Q: The target is the sulfur carrier protein from Tatumella: MQIKVNDNVISVESSCPVNRLLHTLSVAVQGTALAVNERIIPASEWAGYRLQENDDVVIFQVIAGG

The starting antibody Fv, numbered sequentially along each chain, is: VH: EVQLVQSGAEVKKPGESLKISCKGSGYDMNLHFTGWVRQMPGKGLEWMGIILIEDSLMRYSPSFQGQVTISADKSITTAYLQWSSLKASDTAMYYCARTPVRHARGALDLWGQGTLVTVSS VL: DIVMTQTPLSSPVTLGQPASISCRSSQSLVNDFGIIFLSWLQQRPGQPPRLLIYELSNRESGVPDRFSGSGAGTDFTLKISRVEAEDVGVYYCMQSFSKVPTFGGGTKVEIK

Predicted complex (target, then binder):
Amino acid sequence: MQIKVNDNVISVESSCPVNRLLHTLSVAVQGTALAVNERIIPASEWAGYRLQENDDVVIFQVIAGG
Amino acid sequence: EVQLVQSGAEVKKPGESLKISCKGSGYDMNLHFTGWVRQMPGKGLEWMGIILIEDSLMRYSPSFQGQVTISADKSITTAYLQWSSLKASDTAMYYCARTPVRHARGALDLWGQGTLVTVSS
Amino acid sequence: DIVMTQTPLSSPVTLGQPASISCRSSQSLVNDFGIIFLSWLQQRPGQPPRLLIYELSNRESGVPDRFSGSGAGTDFTLKISRVEAEDVGVYYCMQSFSKVPTFGGGTKVEIK
Repeated sequence: MQIKVNDNVISVESSCPVNRLLHTLSVAVQGTALAVNERIIPASEWAGYRLQENDDVVIFQVIAGG
Repeated sequence: EVQLVQSGAEVKKPGESLKISCKGSGYDMNLHFTGWVRQMPGKGLEWMGIILIEDSLMRYSPSFQGQVTISADKSITTAYLQWSSLKASDTAMYYCARTPVRHARGALDLWGQGTLVTVSS
Repeated sequence: DIVMTQTPLSSPVTLGQPASISCRSSQSLVNDFGIIFLSWLQQRPGQPPRLLIYELSNRESGVPDRFSGSGAGTDFTLKISRVEAEDVGVYYCMQSFSKVPTFGGGTKVEIK
């Protein structure tokens, strides 16, 4: 399926969990925040949150050193 | 109504501690970024840092790292800015402001009314 | 840090006449998809700042169309086509391209 991450269209597995997306992109979990379709997804929900076709994902690095 | 409401003006002496607050209403403040901005008397705006309350994620401007503490209480949707030992040079207006996550991301689209902090001996 | 330089420091303007405020960044504010992370704030006397323009040229909701933003490279401009009494205040540019946002020094618009 296709999704957008920081304005870039990428292909991922169907129903990809957010934590797997971050692993695939080599994004450190610590110090990261993430929004899907203009809504922040709490870090505690990433393992269970399933991405859908055409989701708009924004990844933020909040803690310094990222 | 969507708003940020800050705690009232403070008059303090050097060396005293202080904690000021910023409470969001009309939206889910815990799932939004909230920043702090300083404005010294007659001066411009300075970005101090930001917090995402839900995940307890903070970033400070290098100029303010170690000078102030940004914190929150998730249960009452409130962000805080605090000093352990105030200096006269901390005299300023302090604003909290919201940064949107997609529309206008990075901008400061909602502002509190400001908290005037006066530190004098 | 990205340095933001505003000119002029003060812009006295006759009512109904245009005003033009310049802002320059020390580096590019554009991402790979053409989004320019520059915003403009207005601070009326005794009031908190208010967002006017985001992403270079988009007006925030409730901002009159006499305000417009533009830019090329690292040079940015806020224009007020016809200054009204309520436009008196200080205007700031702000970059949010880097992880540490920074402001310009401000430009005071006043009626002469």

A: All structures and outcomes here are computed predictions, untested by experiment.

Q: Would heavy L57Y with heavy R59Q be a gain or a loss for binding?

A: A predicted loss, so the starting design remains the reference. Heavy Leu57 rests against target Gly31, Ala33 and Val62, while heavy Arg59 hydrogen-bonds to the target backbone at Gln61 and Val62. The variant cannot be placed reliably. Tyrosine may be too bulky there, or glutamine too short.

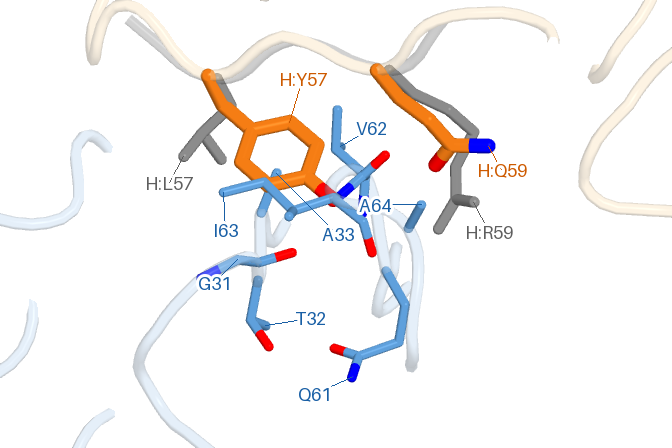
Heavy L57Y and R59Q overlaid on the earlier pose, with old side chains gray, new ones orange and target residues, including Ala33 and Val62, blue. In every panel, a dashed line is a polar contact in that particular model; some don't hold up in repeat predictions, and the text doesn't count them.

Q: Is heavy F33M with heavy D55I bad news for binding?

A: Yes, predicted binding suffers badly, with no dependable pose. Heavy Phe33 normally meets the hydrophobic target residues Ile40, Phe60 and Val62, and heavy Asp55 hydrogen-bonds to the backbone of target Ala43. An isoleucine side chain cannot make that bond, though either mutation could be responsible.

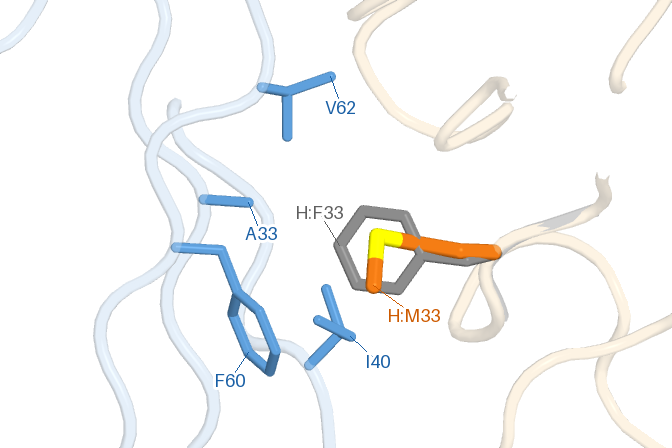
Heavy F33M overlaid near target Ile40, Phe60 and Val62.

Q: Do heavy L31Q and V101D reduce affinity?

A: Yes, modelled affinity falls sharply. In the reference, heavy Leu31 touches target Ile40 and Pro42, and heavy Val101 sits among target Ala35, Glu38, Ile40 and Phe60. The new contacts are uncertain, but polar groups probably suit this patch poorly, and Glu38 may repel the aspartate.

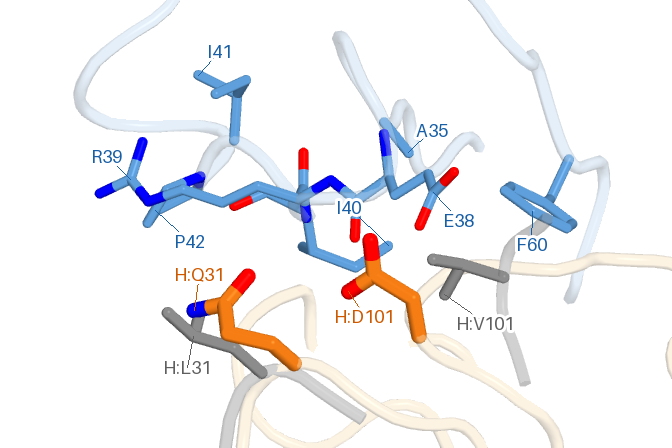
Heavy V101D and L31Q overlaid near target Glu38, Ile40 and Pro42.

Q: Is complex formation favored or disfavored by light F33H and L56D?

A: Favored in the prediction, and this becomes the reference. Light Phe33 leans on target Asp7 and Asn8; histidine keeps the Asp7 contact and hydrogen-bonds to Asn8, plausibly suiting this polar edge. Light position 56 has no stable target contact either way, and heavy Arg102 stops packing against target Asp56. Neither mutation can be credited alone.

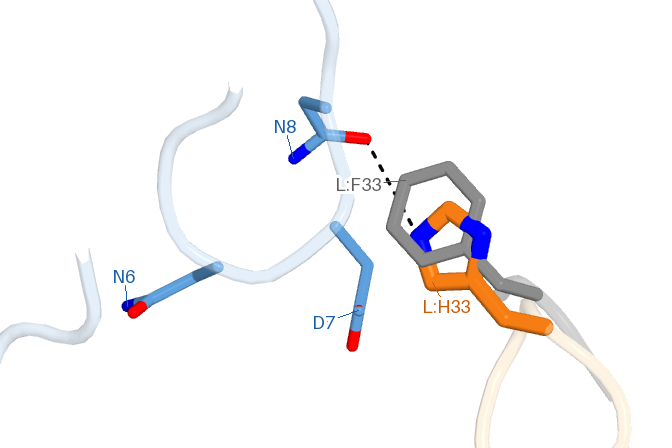
Light F33H beside target Asp7 and Asn8.

Q: Would heavy R59F and V101R be a gain or a loss?

A: A large predicted loss, leaving the pose unresolved. Phenylalanine cannot reproduce heavy Arg59's hydrogen bonds to the target backbone. Arginine may also be too long for heavy Val101's place against target Ile40 and Phe60, despite the opposite charge of nearby Glu38.

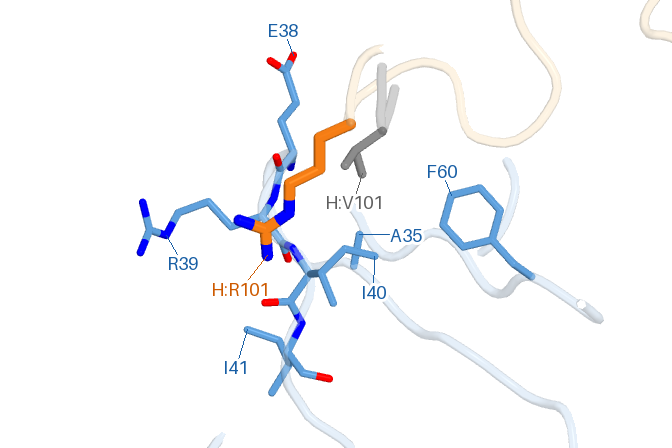
Heavy V101R overlaid near target Glu38, Ile40 and Phe60.

Q: Are heavy M58I and R105Y bad news?

A: No, predicted binding is about the same, so the reference stays. Heavy Met58 only grazes target Val62 and Ile63, whereas the isoleucine's backbone hydrogen-bonds to that of target Gly65. Heavy position 105 trades a salt bridge with target Asp7 for packing against Phe60, possibly an even exchange.

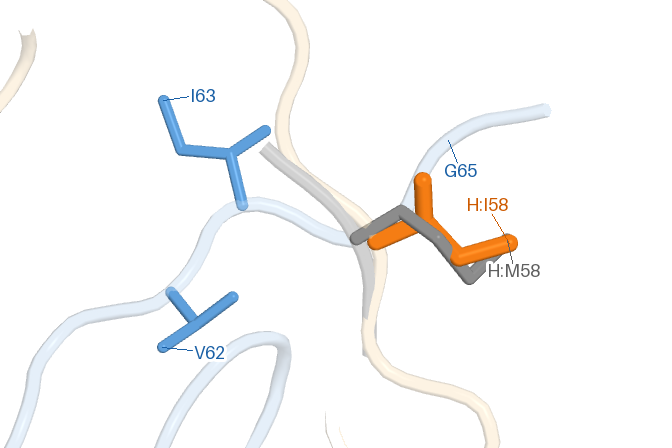
Heavy M58I beside target Val62, Ile63 and Gly65.

Q: Does heavy M58I with light H33F reduce affinity?

A: No, computed affinity holds about level, and neither is kept. Heavy Ile58 brushes target Val62, and light Phe33 gives up the hydrogen bond to target Asn8 for packing. Heavy Arg102 and Arg105 also gain packing contacts. This suggests light His33 is not essential.

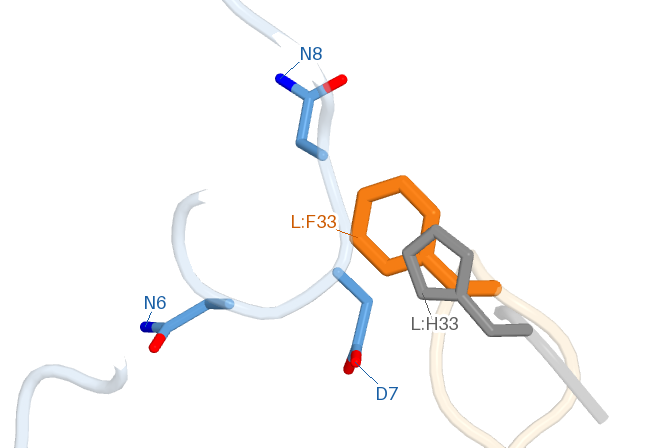
Light H33F beside target Asp7 and Asn8.

Q: Do heavy I50Y and L52A favor or disfavor the complex?

A: They strongly disfavor it in the prediction, and no clear pose emerges. Alanine probably cannot reach target Ile40 as heavy Leu52 does. Heavy Ile50 has no consistent target contact, but a tyrosine there might crowd its neighbors.

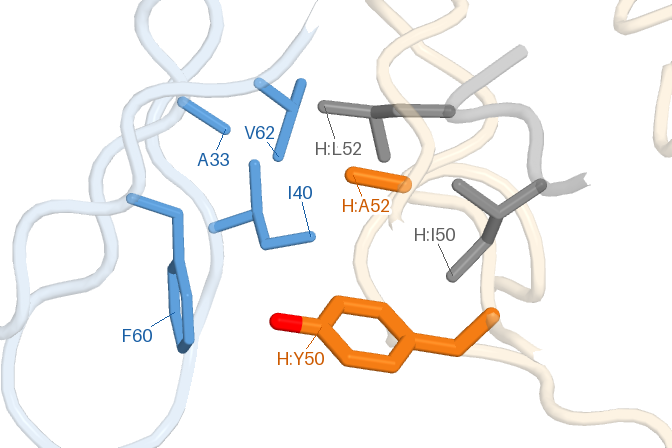
Heavy L52A and I50Y with target Ile40, Phe60 and Val62.

Q: Is heavy L31F with light N31D a gain or a loss?

A: A predicted loss. Heavy Phe31 touches target Ile40 and Pro42, as leucine does. Light Asn31 only skims target Asp7, and aspartate puts a like charge beside it. Repulsion is a plausible cause, though this round does not isolate it.

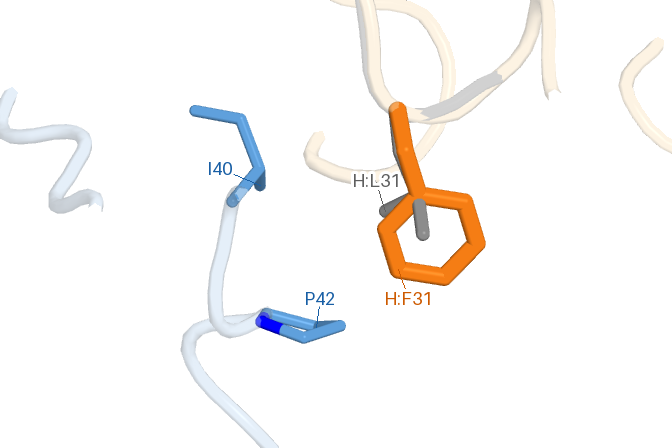
Heavy L31F beside target Ile40 and Pro42.

Q: Do heavy L57K and R59S spell trouble?

A: Yes, expected binding suffers greatly, and the variant has no trustworthy placement. Lysine brings charge to heavy Leu57's nonpolar seat on target Ala33 and Val62. Serine is probably too short for heavy Arg59's bonds to the target backbone.

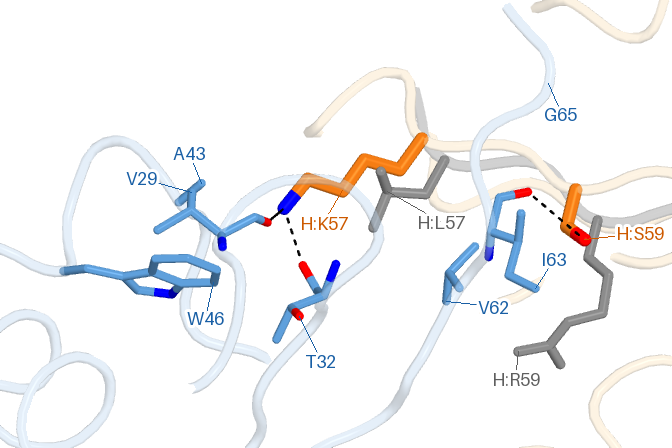
Heavy L57K and R59S with target Thr32, Val62 and Ile63.

Q: Do heavy F33Y and D55I lower affinity?

A: Yes, predicted affinity drops steeply, without a settled pose. Tyrosine adds a hydroxyl where heavy Phe33 meets target Phe60 and Val62. Both poor variants at that position also carry D55I, so losing aspartate's bond to target Ala43 may be the common cause.

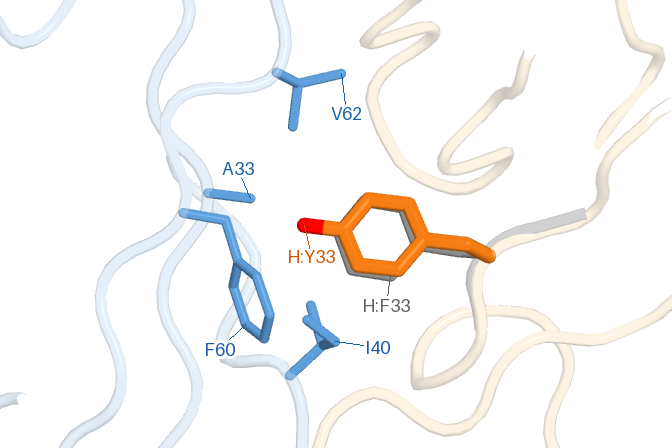
Heavy F33Y overlaid near target Phe60 and Val62.

Q: Is complex formation favored or disfavored by heavy P100K and R105Y?

A: Favored, as modelled, and both join the reference. Heavy Tyr105 replaces the salt bridge to target Asp7 with a hydrogen bond to the Gln61 backbone. Heavy Ala104 takes over from Val101 against target Phe60. Heavy position 100 makes no lasting target contact, but since R105Y gives no gain alongside M58I, removing proline may help the loop rearrange.

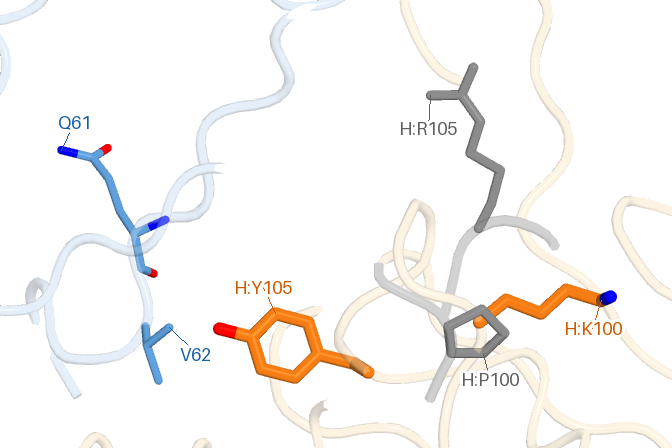
Heavy R105Y and P100K near target Gln61 and Val62, with the old binder overlaid on the new pose.

Q: Would heavy L57D and Y105F be a gain or a loss?

A: A large computed loss, with the new contacts undetermined. Burying aspartate where heavy Leu57 meets target Ala33 and Val62 is probably costly. Phenylalanine also lacks the hydroxyl that likely links heavy Tyr105 to target Gln61.

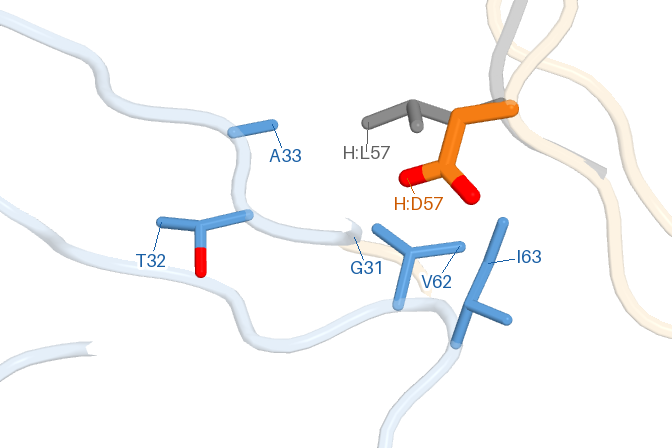
Heavy L57D overlaid near target Gly31, Ala33 and Val62.

Q: Are heavy D55K and M58W bad news?

A: Yes, very bad for predicted binding, and no reliable pose results. Lysine reverses heavy Asp55's charge and cannot accept its hydrogen bond from target Ala43. Tryptophan adds bulk where heavy Met58 scarcely reaches target Val62 and Ile63. Either could matter.

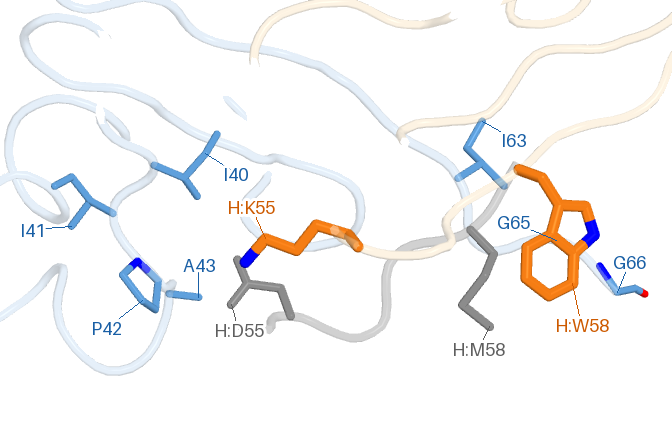
Heavy M58W and D55K with target Pro42, Ala43 and Ile63.

Q: Do heavy V101H and A104V reduce affinity?

A: Yes, expected affinity is far lower. Heavy Val101 fits against target Glu38 and Ile40, and heavy Ala104 against target Phe60. The variant's geometry is uncertain, but this stretch of loop may lack room for larger side chains.

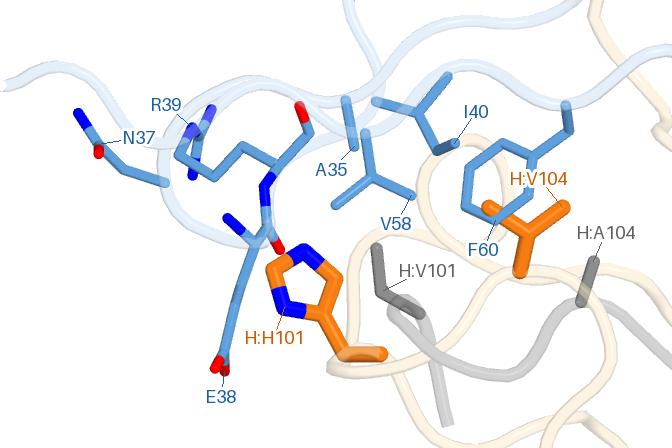
Heavy V101H and A104V overlaid near target Glu38, Ile40 and Phe60.

Q: Do heavy M58I and L108F favor or disfavor the complex?

A: They favor it in the prediction, and both enter the reference. Heavy Ile58 grazes target Val62 and Ile63 just as methionine does, and heavy position 108 has no persistent target contact before or after. The contacts do not explain this gain.

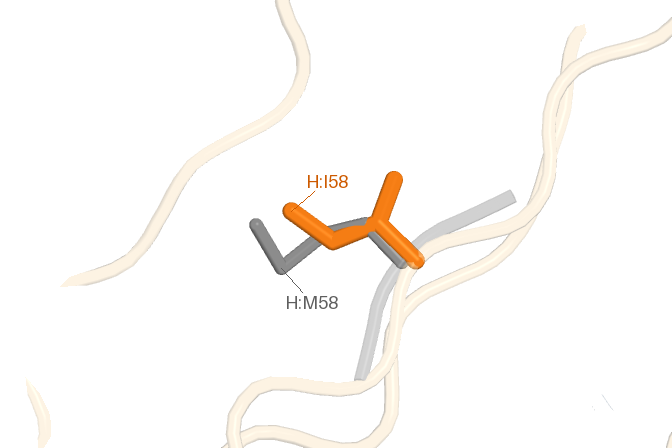
Heavy M58I, with no target residue near enough to draw.

Q: Would heavy F33I and R59L be a gain or a loss?

A: Neither, as predicted, so the reference stands. Heavy Ile33 keeps target Phe60 but loses Ala33 and Val62, while heavy Leu59 packs against Val62 instead of bonding to its backbone. Heavy Leu31 and Val101 lose target Ile40, and light Lys99 loses its bond to target Gln61. The new hydrophobic contact may compensate.

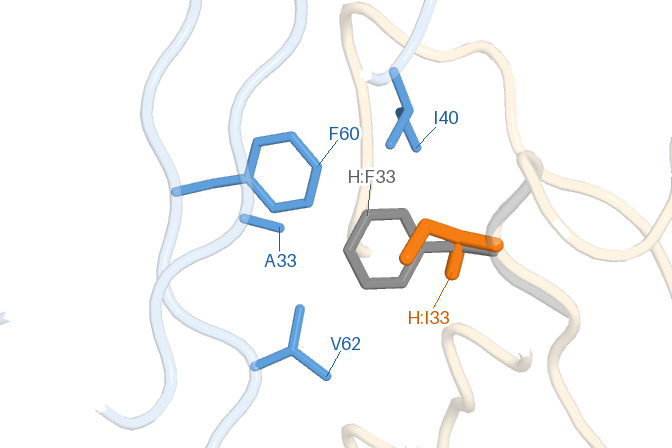
Heavy F33I with target Ala33, Phe60 and Val62.

Q: Is heavy D55P with heavy Y105K bad news?

A: Yes, modelled binding suffers severely, with no credible pose. Heavy Asp55 and Tyr105 hydrogen-bond to the target backbone at Ala43 and Gln61, respectively. Proline has no side-chain acceptor and may bend the loop, while flexible lysine may substitute poorly for tyrosine.

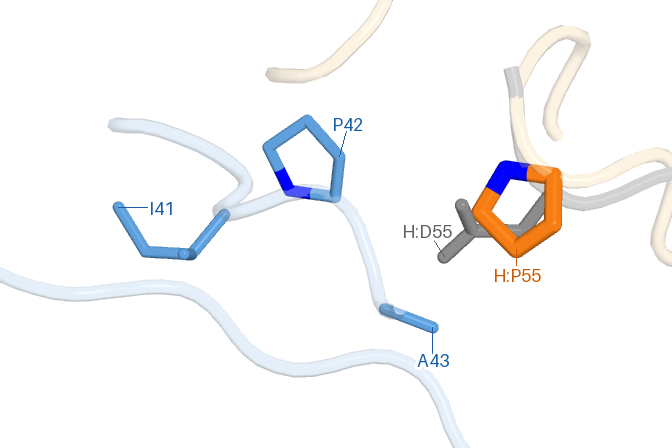
Heavy D55P overlaid near target Pro42 and Ala43.

Q: Which design comes out best?

A: The one carrying heavy M58I, P100K, R105Y and L108F with light F33H and L56D. It has a confidently modelled interface and is predicted to bind far better than the start: VH: EVQLVQSGAEVKKPGESLKISCKGSGYDMNLHFTGWVRQMPGKGLEWMGIILIEDSLIRYSPSFQGQVTISADKSITTAYLQWSSLKASDTAMYYCARTKVRHAYGAFDLWGQGTLVTVSS VL: DIVMTQTPLSSPVTLGQPASISCRSSQSLVNDHGIIFLSWLQQRPGQPPRLLIYEDSNRESGVPDRFSGSGAGTDFTLKISRVEAEDVGVYYCMQSFSKVPTFGGGTKVEIK

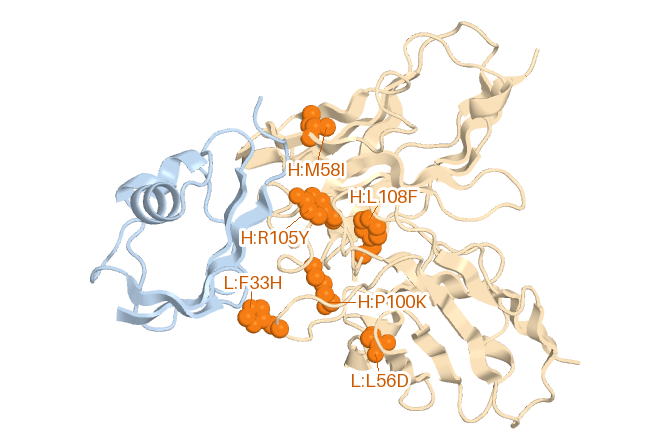
The final complex, with the target pale blue, the binder pale orange and mutated side chains as orange spheres.

Q: What does this target want from a binder?

A: The predictions favor nonpolar cover for target Ala33, Ile40, Pro42, Phe60 and Val62, supplied by heavy Leu31, Phe33, Leu52 and Leu57 and the compact Val101 and Ala104. Around that patch, they favor hydrogen bonds to the target backbone from heavy Asp55, Arg59 and Tyr105 and light Lys99, although isoleucine at heavy 33 with leucine at heavy 59 is tolerated. At the polar edge, heavy Arg102 pairs with target Asp7 and Asp56, and light His33 bonds to target Asn8.

Because the mutations come in pairs, individual blame is an inference. Still, the predictions argue against replacing heavy Asp55, putting charge at heavy 57, using large or charged residues at heavy 101, and placing an acid beside target Asp7.